Engineer: How does a nanobody grip a surface crowded with charged side chains, with only a few hydrophobic ones among them? That is the problem posed by our target, the cytotoxic translational repressor of a toxin-antitoxin stability system from an unclassified Candidatus Nanohaloarchaea.

The target sequence, possibly one domain of the protein, is: MNYSFKETAKNSLEELDVDEVKEILRLIEEMIEEGFSHPKVKMIKERNGDWVYRLKVDRENTNHRVFLDYVEGDIKILDIMHRDVAYEGKYGNG

The starting nanobody is: QVQLVESGGGLVQAGGSLRLSCAASGFTLSDASSRWYRQAPGKEREWVAAITSGGGSTYYADSVKGRFTISRDNAKNTVYLQMNSLKPEDTAVYYCNVLKIGYSGRTDDYWGQGTQVTVSA

Analyst: Charged groups give up water on burial, so they generally need well-placed partners. Every structure and effect here is computed, the effects coming from a model's assessment of the predicted interface, and none is measured. Numbering runs sequentially along each chain, without an antibody scheme. The starting nanobody has no reliable pose on the target.

Engineer: What does S53R do in the binder's CDR2?

Analyst: Ser53 has no assignable contacts yet, and replacing it with arginine is a predicted loss. The mutant also lacks a dependable pose, so contacts offer no explanation.

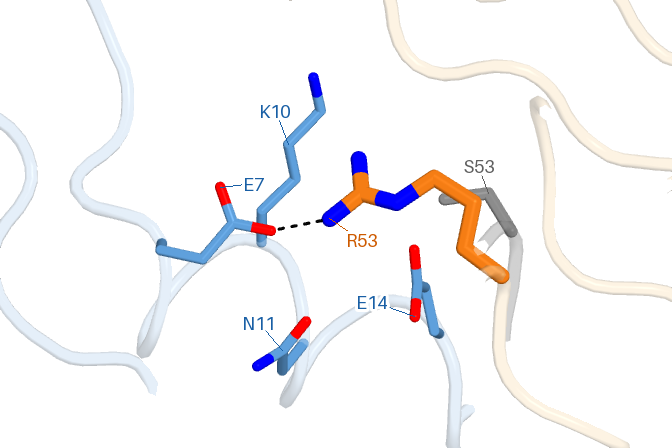
S53R is shown near target Glu7, Lys10, Asn11 and Glu14, with the old side chain gray, the new one orange and target residues blue. Dashes in these pictures mark polar contacts in a single prediction; the discussion ignores those that don't recur across predictions.

Engineer: And T52F, next door?

Analyst: Thr52 likewise has no known partner. Phenylalanine is computed to be unfavorable. It trades a small polar side chain for a ring, but with the placement still uncertain, I cannot say what that ring meets.

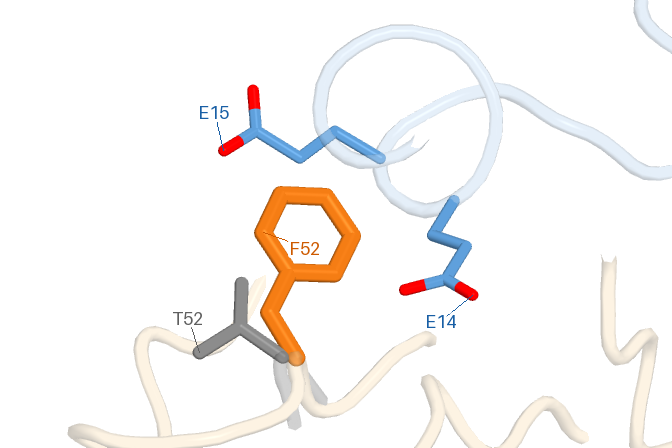
T52F is shown with target Glu14 and Glu15, the old binder laid onto the new pose.

Engineer: What about S33V in CDR1?

Analyst: Ser33 cannot be tied to any target residue at this stage. The valine mutant is less likely to bind, by the model. It remains without a settled pose, leaving the cause open.

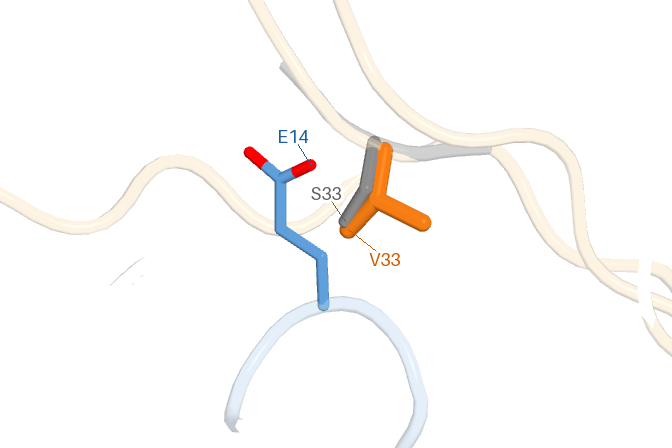
S33V is shown with target Glu14.

Engineer: How does L99I fare in CDR3?

Analyst: Leu99 has no established contacts, and isoleucine gives a predicted loss. The mutation only moves a branch closer to the backbone, and no trustworthy pose shows why that matters.

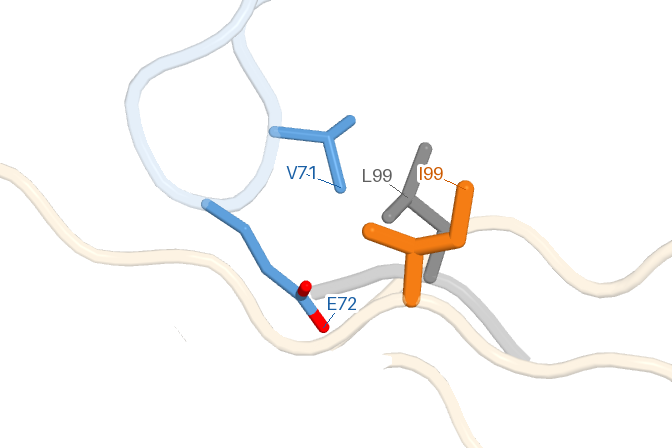
L99I is shown with target Val71 and Glu72, the old binder laid onto the new pose.

Engineer: And L99P at the same position?

Analyst: Starting from the same unplaced leucine, proline is computed to be unfavorable. The pose is again unresolved. Both substitutions restrict the backbone more than leucine does, which might matter, but that is conjecture.

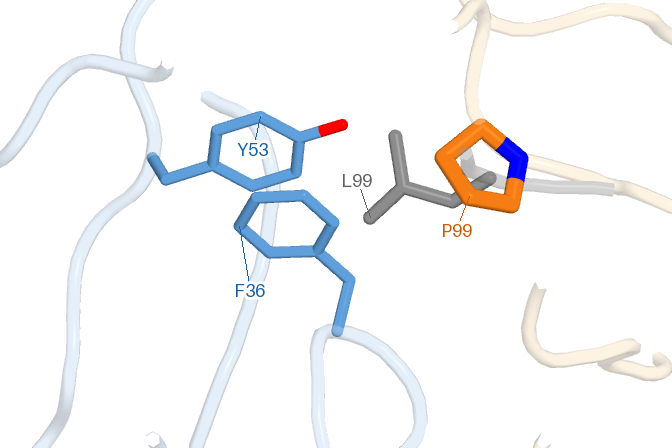
L99P is shown with target Phe36 and Tyr53, the old binder laid onto the new pose.

Engineer: What happens with G102R, further along CDR3?

Analyst: Gly102 has no identifiable partner, and arginine leaves the prediction about the same. No convincing pose emerges, so the starting sequence remains the current lead.

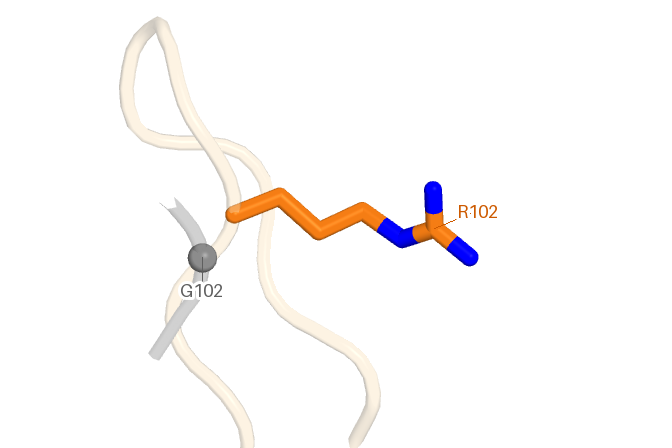
G102R is shown with no target residue close enough to draw.

Engineer: What does D109E do?

Analyst: Asp109, in CDR3, has no contacts I can rely on. Glutamate brings a large predicted gain and becomes the current lead. The nanobody now has a credible pose, with Glu109 forming a salt bridge to Lys22 on a target helix. The charge is unchanged, so the likely reason is reach: one extra methylene may bring the carboxylate to the lysine.

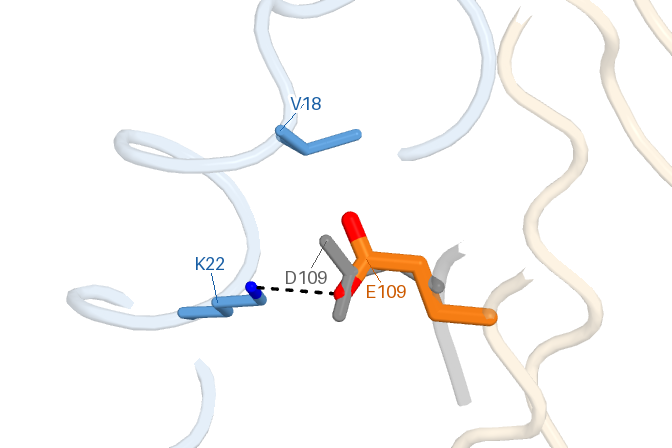
D109E is shown with target Val18 and Lys22.

Engineer: With Glu109 in place, what about G105D?

Analyst: Gly105 in CDR3 only grazes target Tyr3, Phe5 and Leu25. Aspartate makes the mutant less likely to bind, by the model. Asp105 sits close to target Glu29, and repulsion between the acids may contribute. Binder Arg35 also loses its packing on target Val18. Binder Tyr37 picks up that valine and Ser104 adds hydrogen bonding to the target's Tyr3 backbone, apparently without compensating.

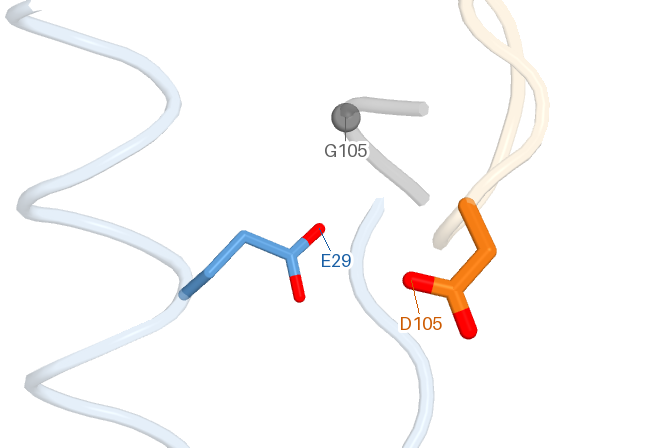
G105D is shown with target Glu29, the old binder laid onto the new pose.

Engineer: And S104N beside it?

Analyst: Ser104 uses its backbone to hydrogen bond with Tyr3, on a target strand. Asparagine is computed to be favorable and joins Glu109 in the current lead. Asn104 itself only brushes Tyr3, but binder Tyr103 gains a backbone-to-backbone hydrogen bond with target Phe5 and packs against target Lys10. The benefit seems indirect, with the loop settling better along the strand.

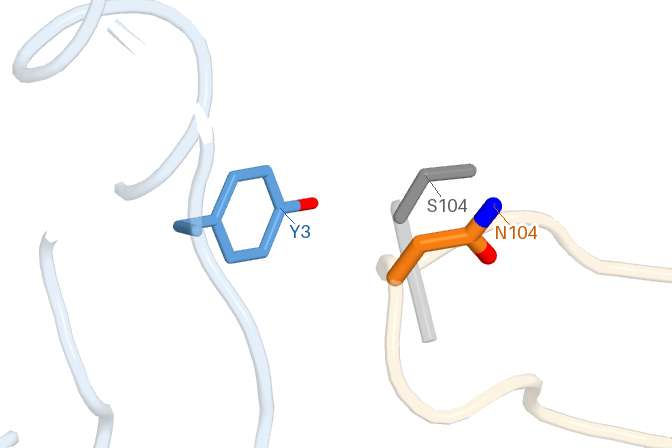
S104N is shown with target Tyr3.

Engineer: What does T28I do in CDR1?

Analyst: Thr28 makes no consistent contact with the target, and the mutation is predicted to be neutral. Ile28 makes none either, so the added hydrophobic surface presumably has nothing to pack against.

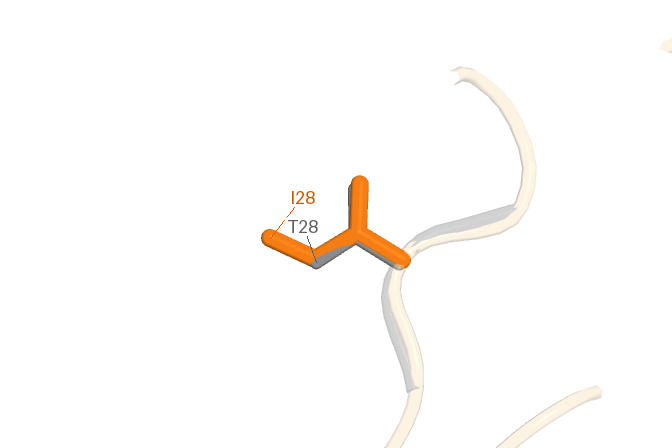
T28I is shown with no target residue close enough to draw.

Engineer: How about L99F?

Analyst: In the current lead, Leu99 rests against target Val18 and Val21. Phenylalanine is computed to make little difference. It keeps both valines and reaches target Lys22, while binder Tyr37 gains packing on Val18. Leucine may already cover the useful part of this hydrophobic patch, and it stays.

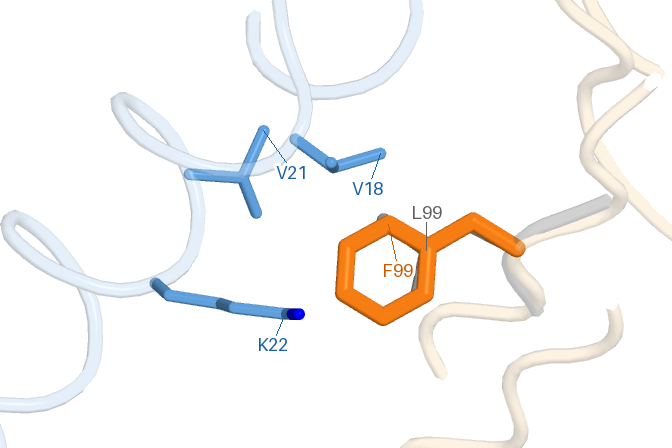
L99F is shown with target Val18, Val21 and Lys22.

Engineer: And G102W?

Analyst: Gly102 now lies at the edge of target Phe5. With tryptophan, the mutant is about as likely to bind, by the model. The ring still only skims Phe5, although binder Ile101 gains packing on target Lys10. The side chain probably points mostly into solvent.

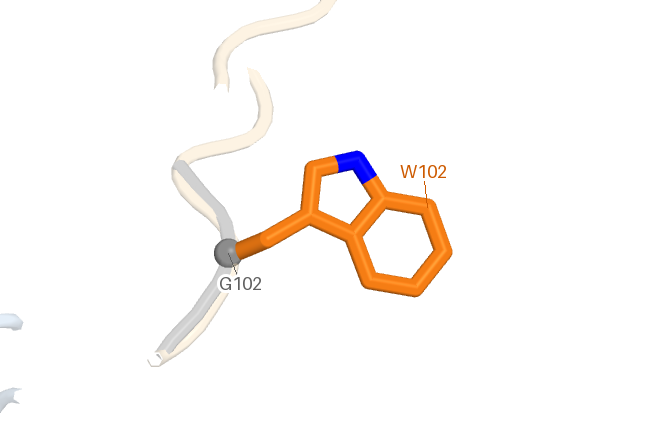
G102W is shown with no target residue close enough to draw.

Engineer: What about R35Y in CDR1?

Analyst: Arg35 hydrogen bonds to the backbone of target Leu13, Glu14 and Leu16, and packs on Val18. Tyrosine causes a large predicted loss. The model can no longer place the nanobody with confidence. Arginine's guanidinium can donate to several carbonyls where a helix gives way to a loop, and a single tyrosine hydroxyl probably cannot replace that anchor.

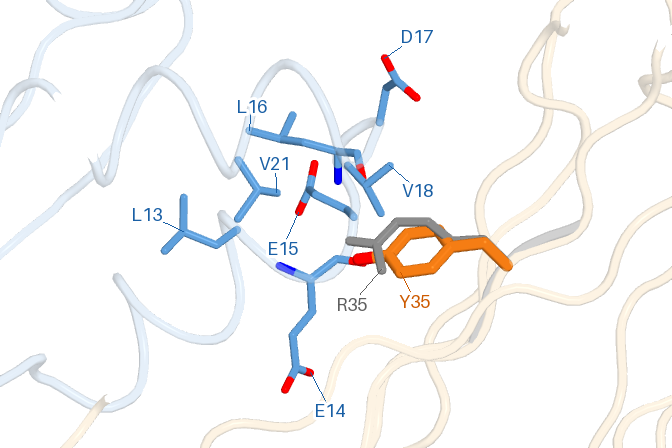
R35Y is shown with target Leu13 through Val18 and Val21, the mutant laid onto the earlier design's pose.

Engineer: What does S53Y do?

Analyst: Ser53 now hydrogen bonds to target Glu14 through both backbone and side chain. Tyrosine is computed to be strongly unfavorable. Tyr53 reaches target Glu7 and Asn11 with hydrogen bonds but merely packs on Glu14. Binder Ser33 takes up hydrogen bonding to Glu14, and Tyr37 gains packing on target Val18. However, binder Thr52 loses its Glu14 packing and Arg35 its bond to target Leu13. Bulk here probably shifts the interface, which would fit the earlier loss with arginine too.

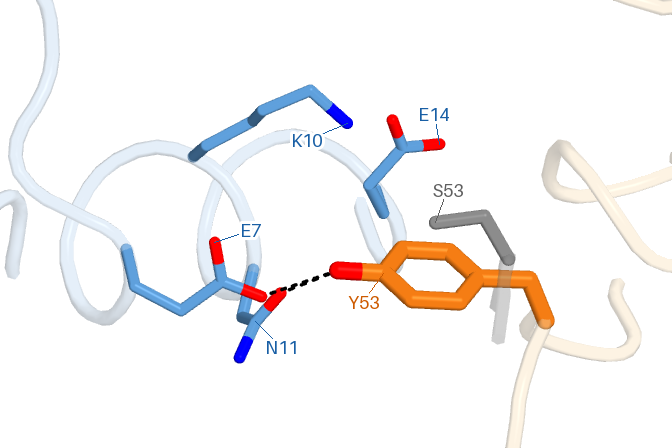
S53Y is shown with target Glu7, Lys10, Asn11 and Glu14.

Engineer: How does G102M compare with the current lead?

Analyst: It replaces the glycine that grazes target Phe5, and the predicted result is essentially unchanged. Met102 touches Phe5 just as lightly. Binder Tyr37 and Ile101 add packing on target Val18 and Lys10, respectively, without evident benefit. Like tryptophan, methionine seems to find no pocket.

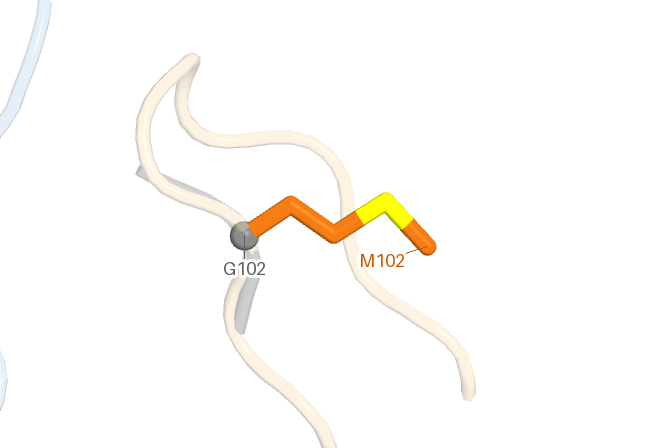
G102M is shown with no target residue close enough to draw.

Engineer: And G105Y?

Analyst: Gly105 makes only glancing contact with target Tyr3, Phe5 and Leu25. The tyrosine mutant is much less likely to bind, by the model. Tyr105 packs on target Tyr3, Ser4 and Phe5, but binder Tyr103 loses its backbone bond to Phe5 and its packing on Lys10. Framework Trp47 also leaves target Asp17. Taken with the aspartate result, this suggests the loop needs glycine's small size or flexibility here.

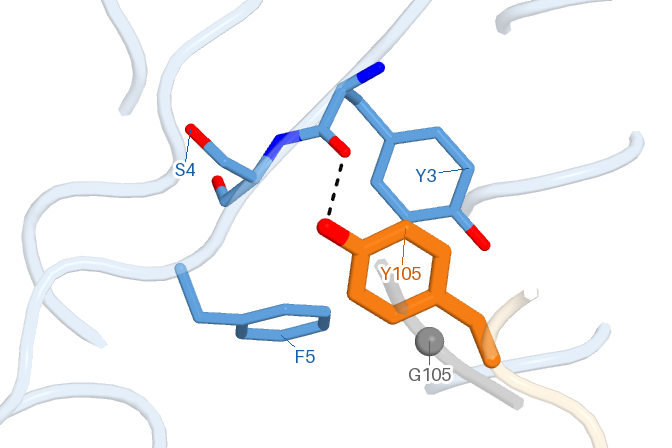
G105Y is shown with target Tyr3, Ser4 and Phe5.

Engineer: What happens with R35K?

Analyst: Arg35 holds the backbone of target Leu13, Glu14 and Leu16 while resting on Val18. Lysine is a predicted loss, though a smaller one than tyrosine. It keeps the bonds to Glu14 and Leu16 but drops Leu13 and the Val18 packing, while binder Ile101 gains packing on Glu14. Positive charge seems to do part of the job, and arginine's broad, flat array of donors the rest.

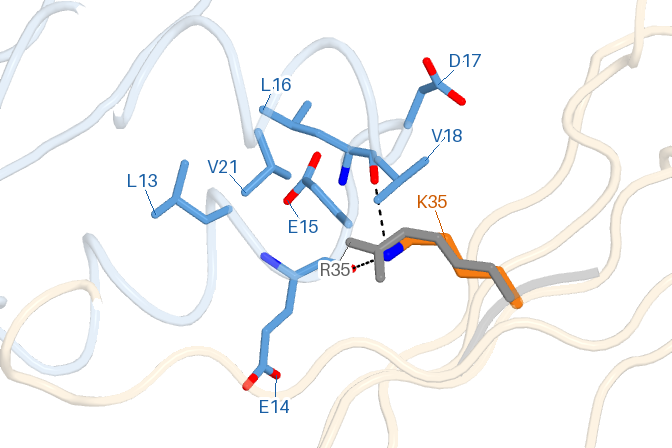
R35K is shown with target Leu13 through Val18 and Val21.

Engineer: What about G102D?

Analyst: Gly102 has just its faint contact with target Phe5. Aspartate gives a predicted gain and is kept. Asp102 lightly touches Phe5 and target Lys10, while binder Tyr103 gains packing on Phe5 and Asn104 gains a hydrogen bond to the target's Tyr3 backbone. Arginine, tryptophan and methionine were neutral, so simply replacing glycine seems insufficient. Attraction to Lys10 may help seat the loop, although no salt bridge appears.

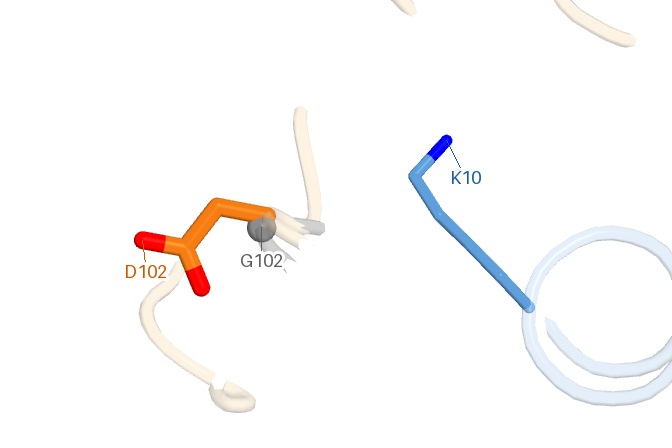
G102D is shown with target Lys10.

Engineer: Which design is best overall?

Analyst: The one carrying D109E, S104N and G102D, all in CDR3. It is far more likely to bind than the start, by the model, though its predicted interface is only moderately confident.

Its sequence is: QVQLVESGGGLVQAGGSLRLSCAASGFTLSDASSRWYRQAPGKEREWVAAITSGGGSTYYADSVKGRFTISRDNAKNTVYLQMNSLKPEDTAVYYCNVLKIDYNGRTDEYWGQGTQVTVSA

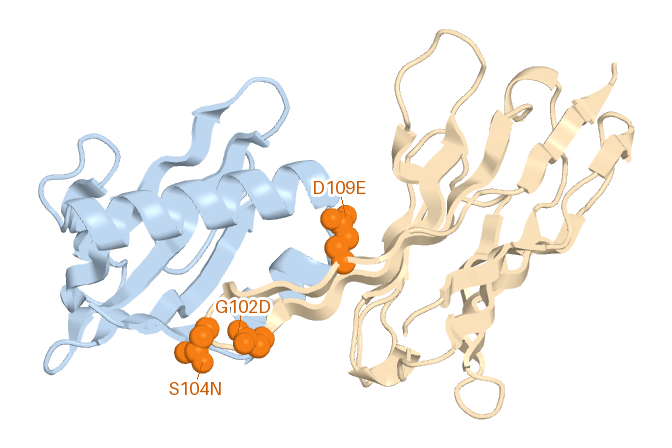
The whole final complex is shown with the target pale blue, the binder pale orange and the side chains that differ from the start as orange spheres.

Engineer: So what does this target want from a binder?

Analyst: The predictions favor two anchors: arginine at binder position 35, bonding to the backbone of target Leu13, Glu14 and Leu16, and glutamate at 109, long enough to reach target Lys22. They favor small, polar Ser53 against target Glu14, and leucine or phenylalanine at 99 against target Val21. In CDR3, Asp102, Asn104 and Gly105 appear to help Tyr103 and its neighbors lie along the strand bearing target Tyr3 and Phe5.

Other binder residues complete the modelled interface. Ser33 and Thr52 pack on target Glu14, Ala50 and Tyr59 on Glu15, and Ile101 on Leu13. In the framework, Tyr37 and Trp47 meet target Asp17, and Arg45 pairs with Asp19. Most of these are untested by mutation.

The predictions argue against replacing Arg35, even with lysine, against bulk at 53, and against an acid or a ring at 105. Val33, Phe52, Ile99 and Pro99 are also disfavored, though only in a background with no reliable pose. Extra hydrophobic surface at 28 or 102 brings no predicted benefit, and new contacts are a poor trade when they displace the backbone hydrogen bonds that appear to position the nanobody.